The starting design was a nanobody directed against a secretion system C-terminal sorting domain-containing protein from Flavobacteriaceae.

Target: MKKIYILFLMTFCLLVSAQEKVVNLPMQNSNIPQIADFKLYPNPVADRTVYITTKENKAKDIVVYNIFGEVVLKQRLIAKQLNISKLIPGMYLMQVTENKKTVTRKLVVK

Starting nanobody: QVQLVETGGGLVQPGGSLRLSCTASGFDFGNSIFTWYRQAPGKQRELVAVIFMGAGFTNYTDSVRGRFTISRDNTKNMVYLQMNSLKPEDTAVYYCNVRGNDSWGQGTQVTVSS

This is the structural model for those sequences.
Amino acid sequence: MKKIYILFLMTFCLLVSAQEKVVNLPMQNSNIPQIADFKLYPNPVADRTVYITTKENKAKDIVVYNIFGEVVLKQRLIAKQLNISKLIPGMYLMQVTENKKTVTRKLVVK
Amino acid sequence: QVQLVETGGGLVQPGGSLRLSCTASGFDFGNSIFTWYRQAPGKQRELVAVIFMGAGFTNYTDSVRGRFTISRDNTKNMVYLQMNSLKPEDTAVYYCNVRGNDSWGQGTQVTVSS
Repeated sequence: MKKIYILFLMTFCLLVSAQEKVVNLPMQNSNIPQIADFKLYPNPVADRTVYITTKENKAKDIVVYNIFGEVVLKQRLIAKQLNISKLIPGMYLMQVTENKKTVTRKLVVK
Repeated sequence: QVQLVETGGGLVQPGGSLRLSCTASGFDFGNSIFTWYRQAPGKQRELVAVIFMGAGFTNYTDSVRGRFTISRDNTKNMVYLQMNSLKPEDTAVYYCNVRGNDSWGQGTQVTVSS
């Protein structure tokens, strides 16, 4: 009795779960606010320093994440130079917030 | 307040598929970092998949790479986990969460058994 019920539920779930692959690729497009003239260089970076510039060049809040979303660097940056000497080689995601606008970029450290 | 609701779990045979949904509210969705976790009985909660909403970047733990896909609906505050080719080892309670939030939802049970 219970196994028949379980098999029926599994079959019903498969049928109801119409496998319409709405592949919502997370392709972020022009609908997300952008920071004008954002530049992050060099990338890849081999040295201990990256430069972050924007059209406004105001103070920025920097958060760097590893590829699992853990914070590995957090700093408020007034200058253009960010010291990344604490980052081991690898790929990271950097979020930069300036004047309530946020951009996320891949950062490759050699 | 951040609110997280996981749905879509169930009982499925090995090789089957399920799609989990995470409804999230109470924060700025568009630049958030969402993570799916799972916890099997007697084990610690482990990361399964992550999405950086602002960059469209996704990553997975090795045991699910190629079988699971994390995604979002741009018109709804929803994050999904498509789970294909399910194995008994995938049996767990699945949770979603967002970076910076200390509270957890109830989770949704996934059971892979013949």

The nanobody sat over the target's N66–E70 loop and neighbouring strands. From CDR2, F52 lay against target Y65, I67, G69 and L93, and F57 against I67, M91 and L93. Binder L47, V50 and N59 met target F68, while I33 in CDR1 met Y65. N59 and the CDR3 residue R99 hydrogen-bonded to the backbone of target I67 and G69, respectively.

All structures and binding effects described here were computed, not measured. Numbering is sequential along each chain rather than by an antibody scheme, and every replacement is in the binder.

## Variant 1: N31F/G56R

In CDR1, N31 had grazed target Q95 and T102, while G56 in CDR2 had no stable contact. Owing to N31F/G56R, the predicted complex weakened sharply. No reliable pose emerged, possibly because both new side chains were much larger.

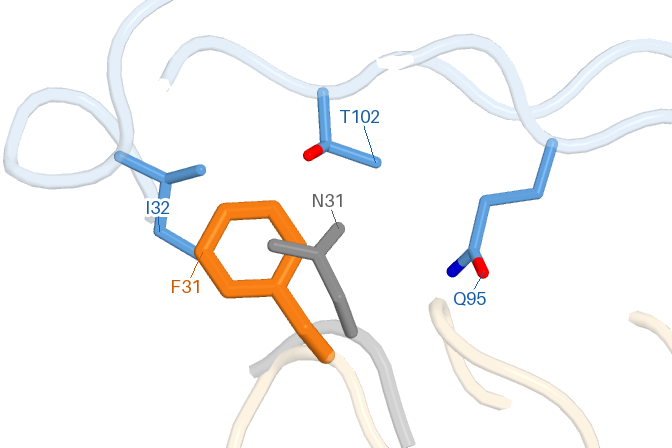
N31F is shown near target I32, Q95 and T102, with the old side chain gray, the new one orange and target residues blue. Here and below, any dashes link polar atoms that lie close in one sampled model; the discussion ignores those that don't recur across predictions.

## Variant 2: V50F/G56F

V50 in CDR2 had rested against target F68, and G56 lacked a lasting partner. The V50F/G56F mutant looked like a large step backward in prediction. Its placement was uncertain. A ring at position 50 may have crowded F68, although G56F could also have been responsible.

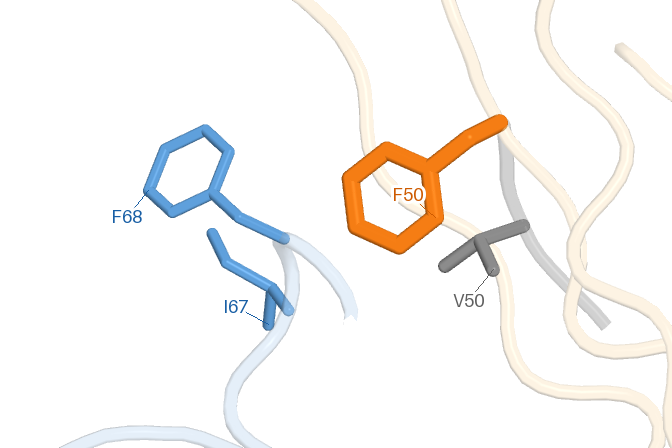
V50F is shown with target I67 and F68.

## Variant 3: G56L/N59I

This variant paired another replacement of G56 with one at N59, which had touched target I67 and F68 and bonded to the I67 backbone. Predicted binding strength seemed far lower than for the working design, with no dependable pose. Isoleucine has no side-chain hydrogen-bonding group, which may have cost an anchor on the loop.

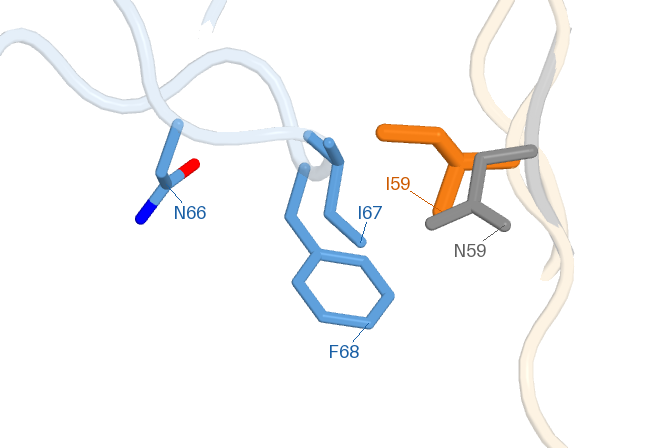
N59I is shown with target N66, I67 and F68, the variant overlaid on the earlier pose.

## Variant 4: G30W/A55D

G30 in CDR1 had no steady partner, and A55 in CDR2 had brushed target Q28. With G30W/A55D, the modelled complex weakened greatly and could not be placed with confidence. The sparse original contacts did not explain this.

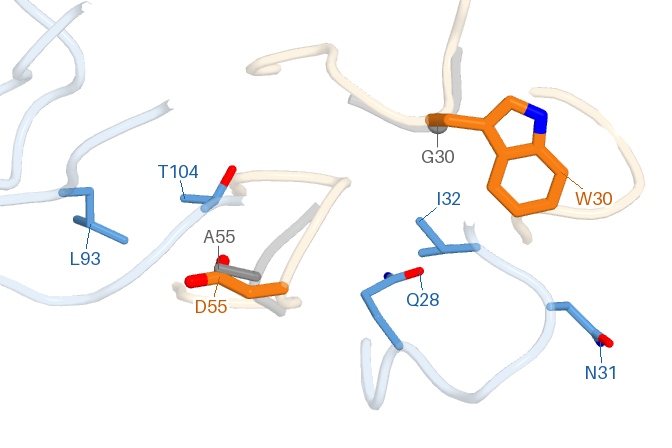
A55D and G30W are shown with target Q28, N31, I32, L93 and T104, the variant overlaid on the earlier pose.

## Variant 5: M53P/G56D

M53 in CDR2 had only skimmed target Q28, and G56 had no regular contact. The M53P/G56D mutant looked like a predicted improvement and became the working design. The pose shifted, bringing P53 lightly against target Q95 and T104, while D56 found no steady partner. Proline restricts the backbone and may have favored a better-fitting loop shape, but the two effects were not separated.

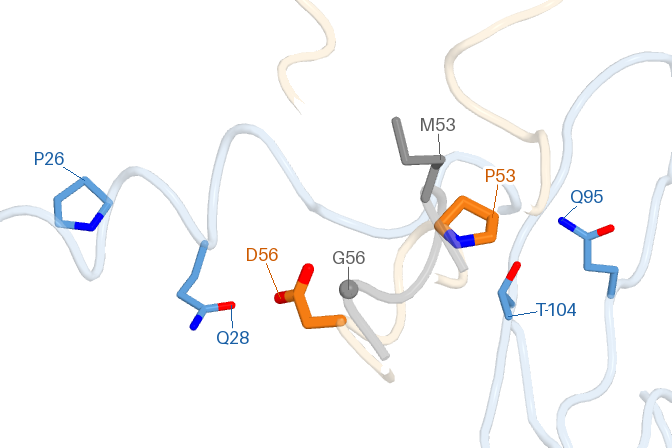
M53P and G56D are shown with target P26, Q28, Q95 and T104.

## Variant 6: I33V/D102S

I33 had leaned on target Y65, whereas D102 in CDR3 had no persistent contact. Computed binding strength seemed about level with the working design, which was kept. V33 still reached Y65, suggesting that the shorter branched side chain sufficed. S102 gained no partner, and binder N59 lost its packing against target I67.

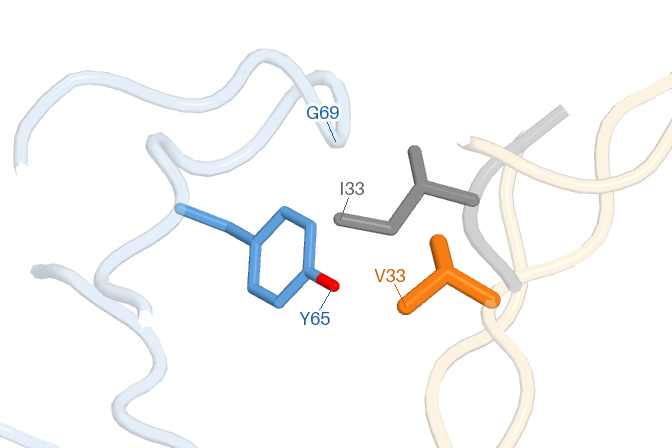
I33V is shown with target Y65 and G69.

## Variant 7: I33N/N59S

I33 had contacted target Y65, and N59 had held target I67 through packing and a hydrogen bond to its backbone. Owing to I33N/N59S, the predicted complex weakened severely, leaving no trustworthy pose. Asparagine probably suited the Y65 ring less than a hydrocarbon did, and serine may have been too short to reach the loop backbone.

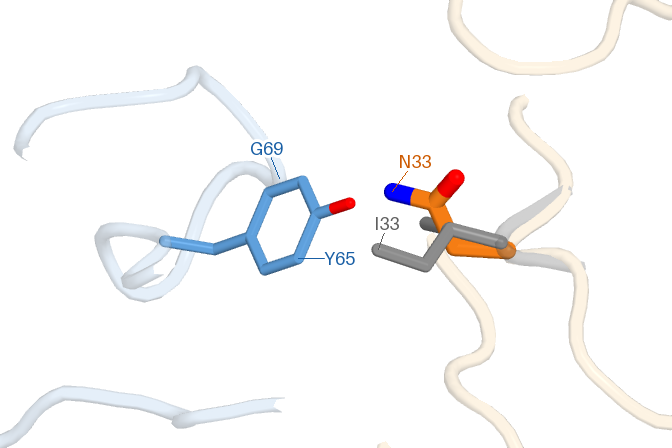
I33N is shown with target Y65 and G69, the variant overlaid on the earlier pose.

## Variant 8: F52W/P53R

F52 had covered target Y65, G69 and L93, with P53 just reaching Q95 and T104. The F52W/P53R mutant looked like a major setback in the model, and its orientation was unresolved. A larger ring and the loss of proline's constraint could each have disturbed the fit of CDR2.

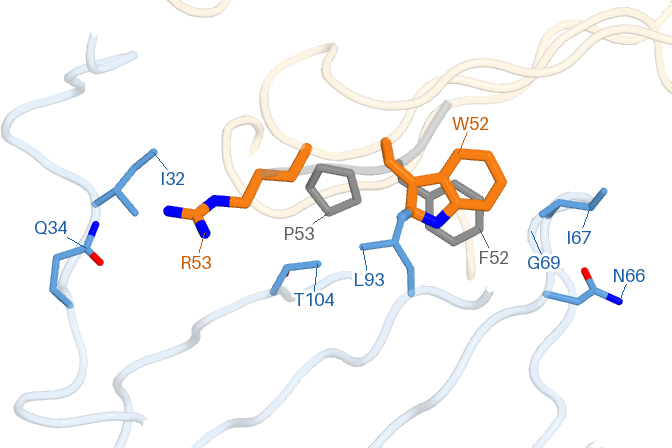
F52W and P53R are shown with target I32, Q34, N66, I67, G69, L93 and T104.

## Variant 9: I33V/T58S

I33 had lain against target Y65, and T58 in CDR2 had no consistent contact. Predicted binding strength for I33V/T58S seemed higher than for the working design, so both replacements were carried forward. V33 retained Y65, and S58 made no steady contact. The contacts did not explain the gain, although the level result in variant 6 suggested that I33V was not the whole cause.

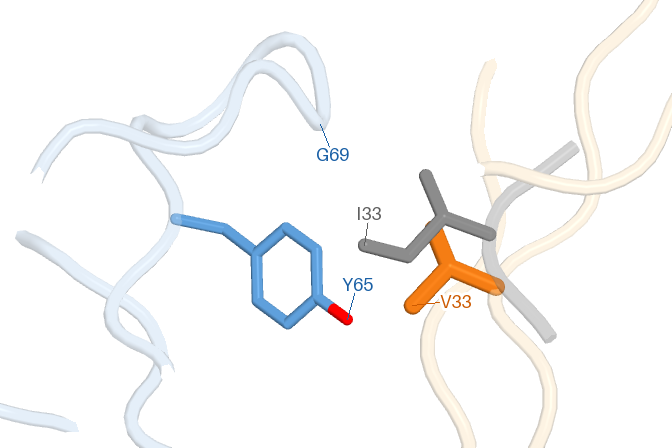
I33V is shown beside target Y65 and G69.

## Variant 10: F52L/N59D

F52 had spanned target Y65, G69 and L93, and N59 had touched I67 and bonded to its backbone. With F52L/N59D, the computed complex weakened drastically and had no credible pose. Leucine lacks the flat face of phenylalanine, and aspartate cannot donate a hydrogen bond as asparagine does. Either loss may have mattered.

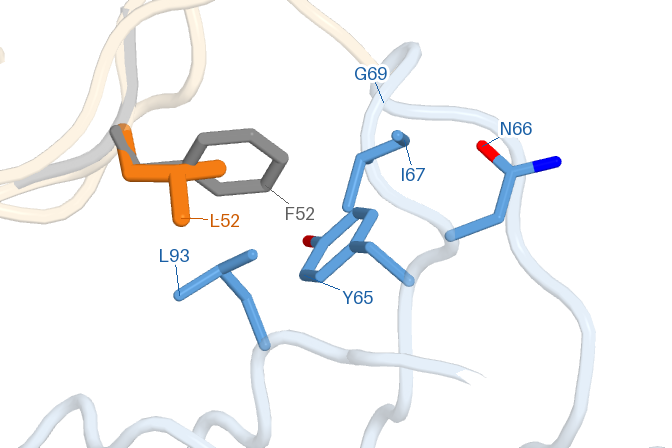
F52L is shown with target Y65, N66, I67, G69 and L93, the variant overlaid on the earlier pose.

## Variant 11: F52M/G54K

F52 had occupied the same patch, while G54 in CDR2 had marginal contact with target T104. The F52M/G54K mutant looked much worse in prediction, with no well-defined pose. Flexible methionine may have filled the ring's space poorly, or lysine may have strained a loop that relied on glycine.

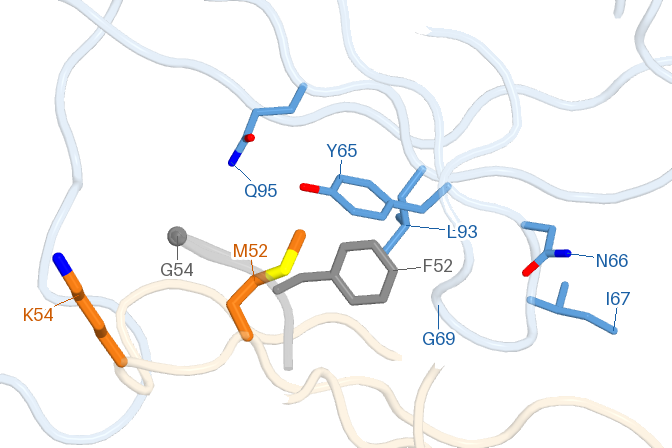
F52M and G54K are shown with target Y65, N66, I67, G69, L93 and Q95.

## Variant 12: V33L/F57A

V33 had touched target Y65, and F57 had extended across I67, M91, L93 and K106. Expected binding strength for V33L/F57A seemed far below that of the working design, and no pose was convincing. Alanine probably left much of that hydrophobic surface uncovered, though leucine's different branching may have contributed.

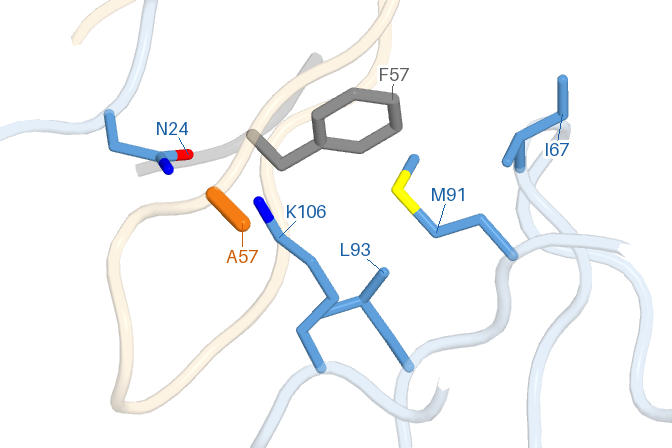
F57A is shown with target N24, I67, M91, L93 and K106.

## Variant 13: F52L/D56P

F52 had sat against target Y65, G69 and L93, and D56 by then brushed M27 and Q28. Owing to F52L/D56P, the modelled complex weakened greatly and again lacked a reliable pose. The parallel with variant 10 implicated loss of the ring, but a second proline could also have distorted CDR2.

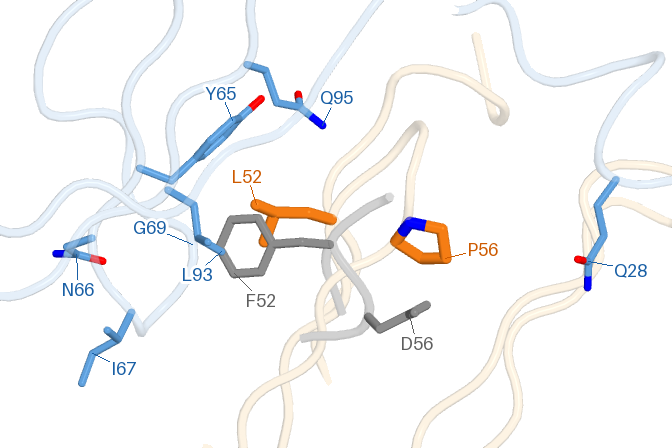
F52L and D56P are shown with target Q28, Y65, N66, I67, G69, L93 and Q95.

## Variant 14: N31G/A55L

In the working design, N31 had bonded through its backbone to target Q95 and rested on T102, while A55 met T104. The N31G/A55L mutant looked like a predicted step backward and was not kept. G31 preserved the bond but not the T102 contact, and L55 reached both T104 and R105. The pose shifted, and binder F57 lost target K106. The lost packing may have outweighed leucine's added reach.

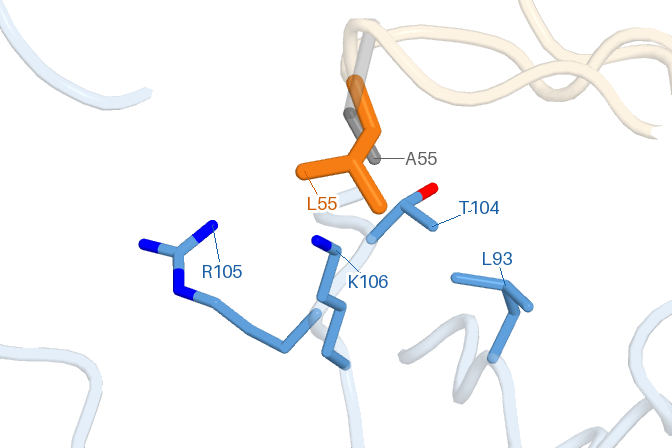
A55L is shown with target L93, T104, R105 and K106, the old binder overlaid on the new pose.

## Variant 15: G30D/A55V

G30 had grazed target I32, and A55 had rested on T104. Computed binding strength for G30D/A55V seemed higher than for the working design, and the variant took its place. D30 had no steady partner, while V55 kept T104. Valine may have covered the threonine more fully than alanine without leucine's length, although an indirect effect of D30 remained possible.

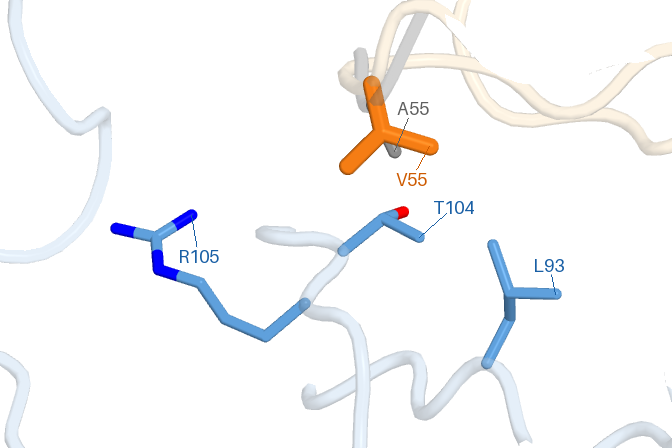
A55V is shown with target L93, T104 and R105, the old binder overlaid on the new pose.

## Variant 16: F52W/R99G

F52 had contacted target Y65, G69 and L93. R99 had lain against Y65 and G69 and hydrogen-bonded to the backbone of F68 and G69. With F52W/R99G, the predicted complex weakened, and the working design was retained.

In a shifted pose, W52 met target I67, M91, Y92 and L93, while G99 only skimmed Y65. Binder N31 gained packing on T104, and P53 on L93 and T104. However, P53 lost its backbone bond to T104, V55 lost T104, and F57 lost L93. The new packing apparently did not offset these losses and the missing arginine bonds.

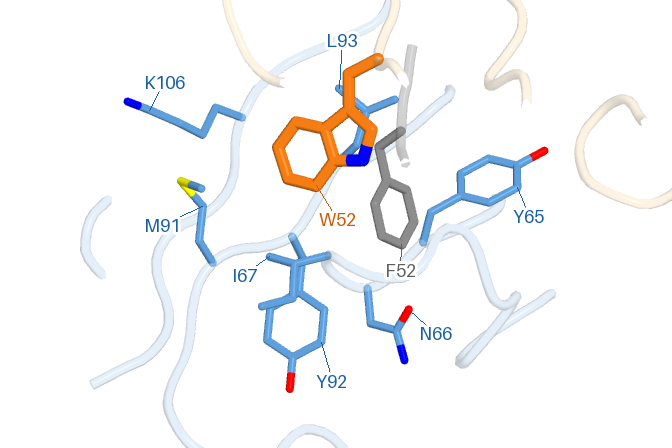
F52W is shown with target Y65, N66, I67, M91, Y92, L93 and K106.

## The final design and the target's preferences

Variant 15 was the best overall, carrying G30D/I33V/M53P/A55V/G56D/T58S. It was predicted to bind far better than the starting design, with a confidently modelled interface.

Final nanobody: QVQLVETGGGLVQPGGSLRLSCTASGFDFDNSVFTWYRQAPGKQRELVAVIFPGVDFSNYTDSVRGRFTISRDNTKNMVYLQMNSLKPEDTAVYYCNVRGNDSWGQGTQVTVSS

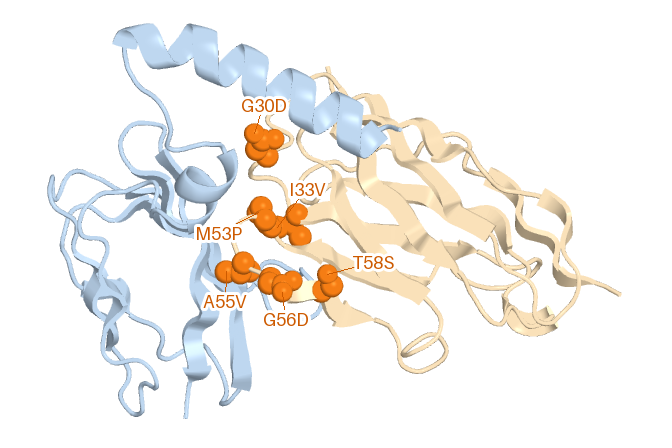
The whole final complex is shown with the target pale blue, the binder pale orange and side chains that differ from the start as orange spheres.

The predictions favored phenylalanine at binder positions 52 and 57, covering the largely hydrophobic surface of target Y65, I67, G69, M91 and L93. Aliphatic side chains flanked them, with L47 and V50 on target F68, V33 on Y65 and V55 on T104. Hydrogen bonds ran from N59 and R99 to the target loop's backbone, and from the backbones of N31 and P53 to target Q95 and T104.

Every predicted gain left F52, F57, N59 and R99 intact and placed small or compact residues around them. Because replacements came in pairs, the preference at any single position remained an inference. With that caveat, the predictions favored avoiding changes to those four residues, a polar side chain at 33, and bulky additions at 30, 31, 50 and 54–56.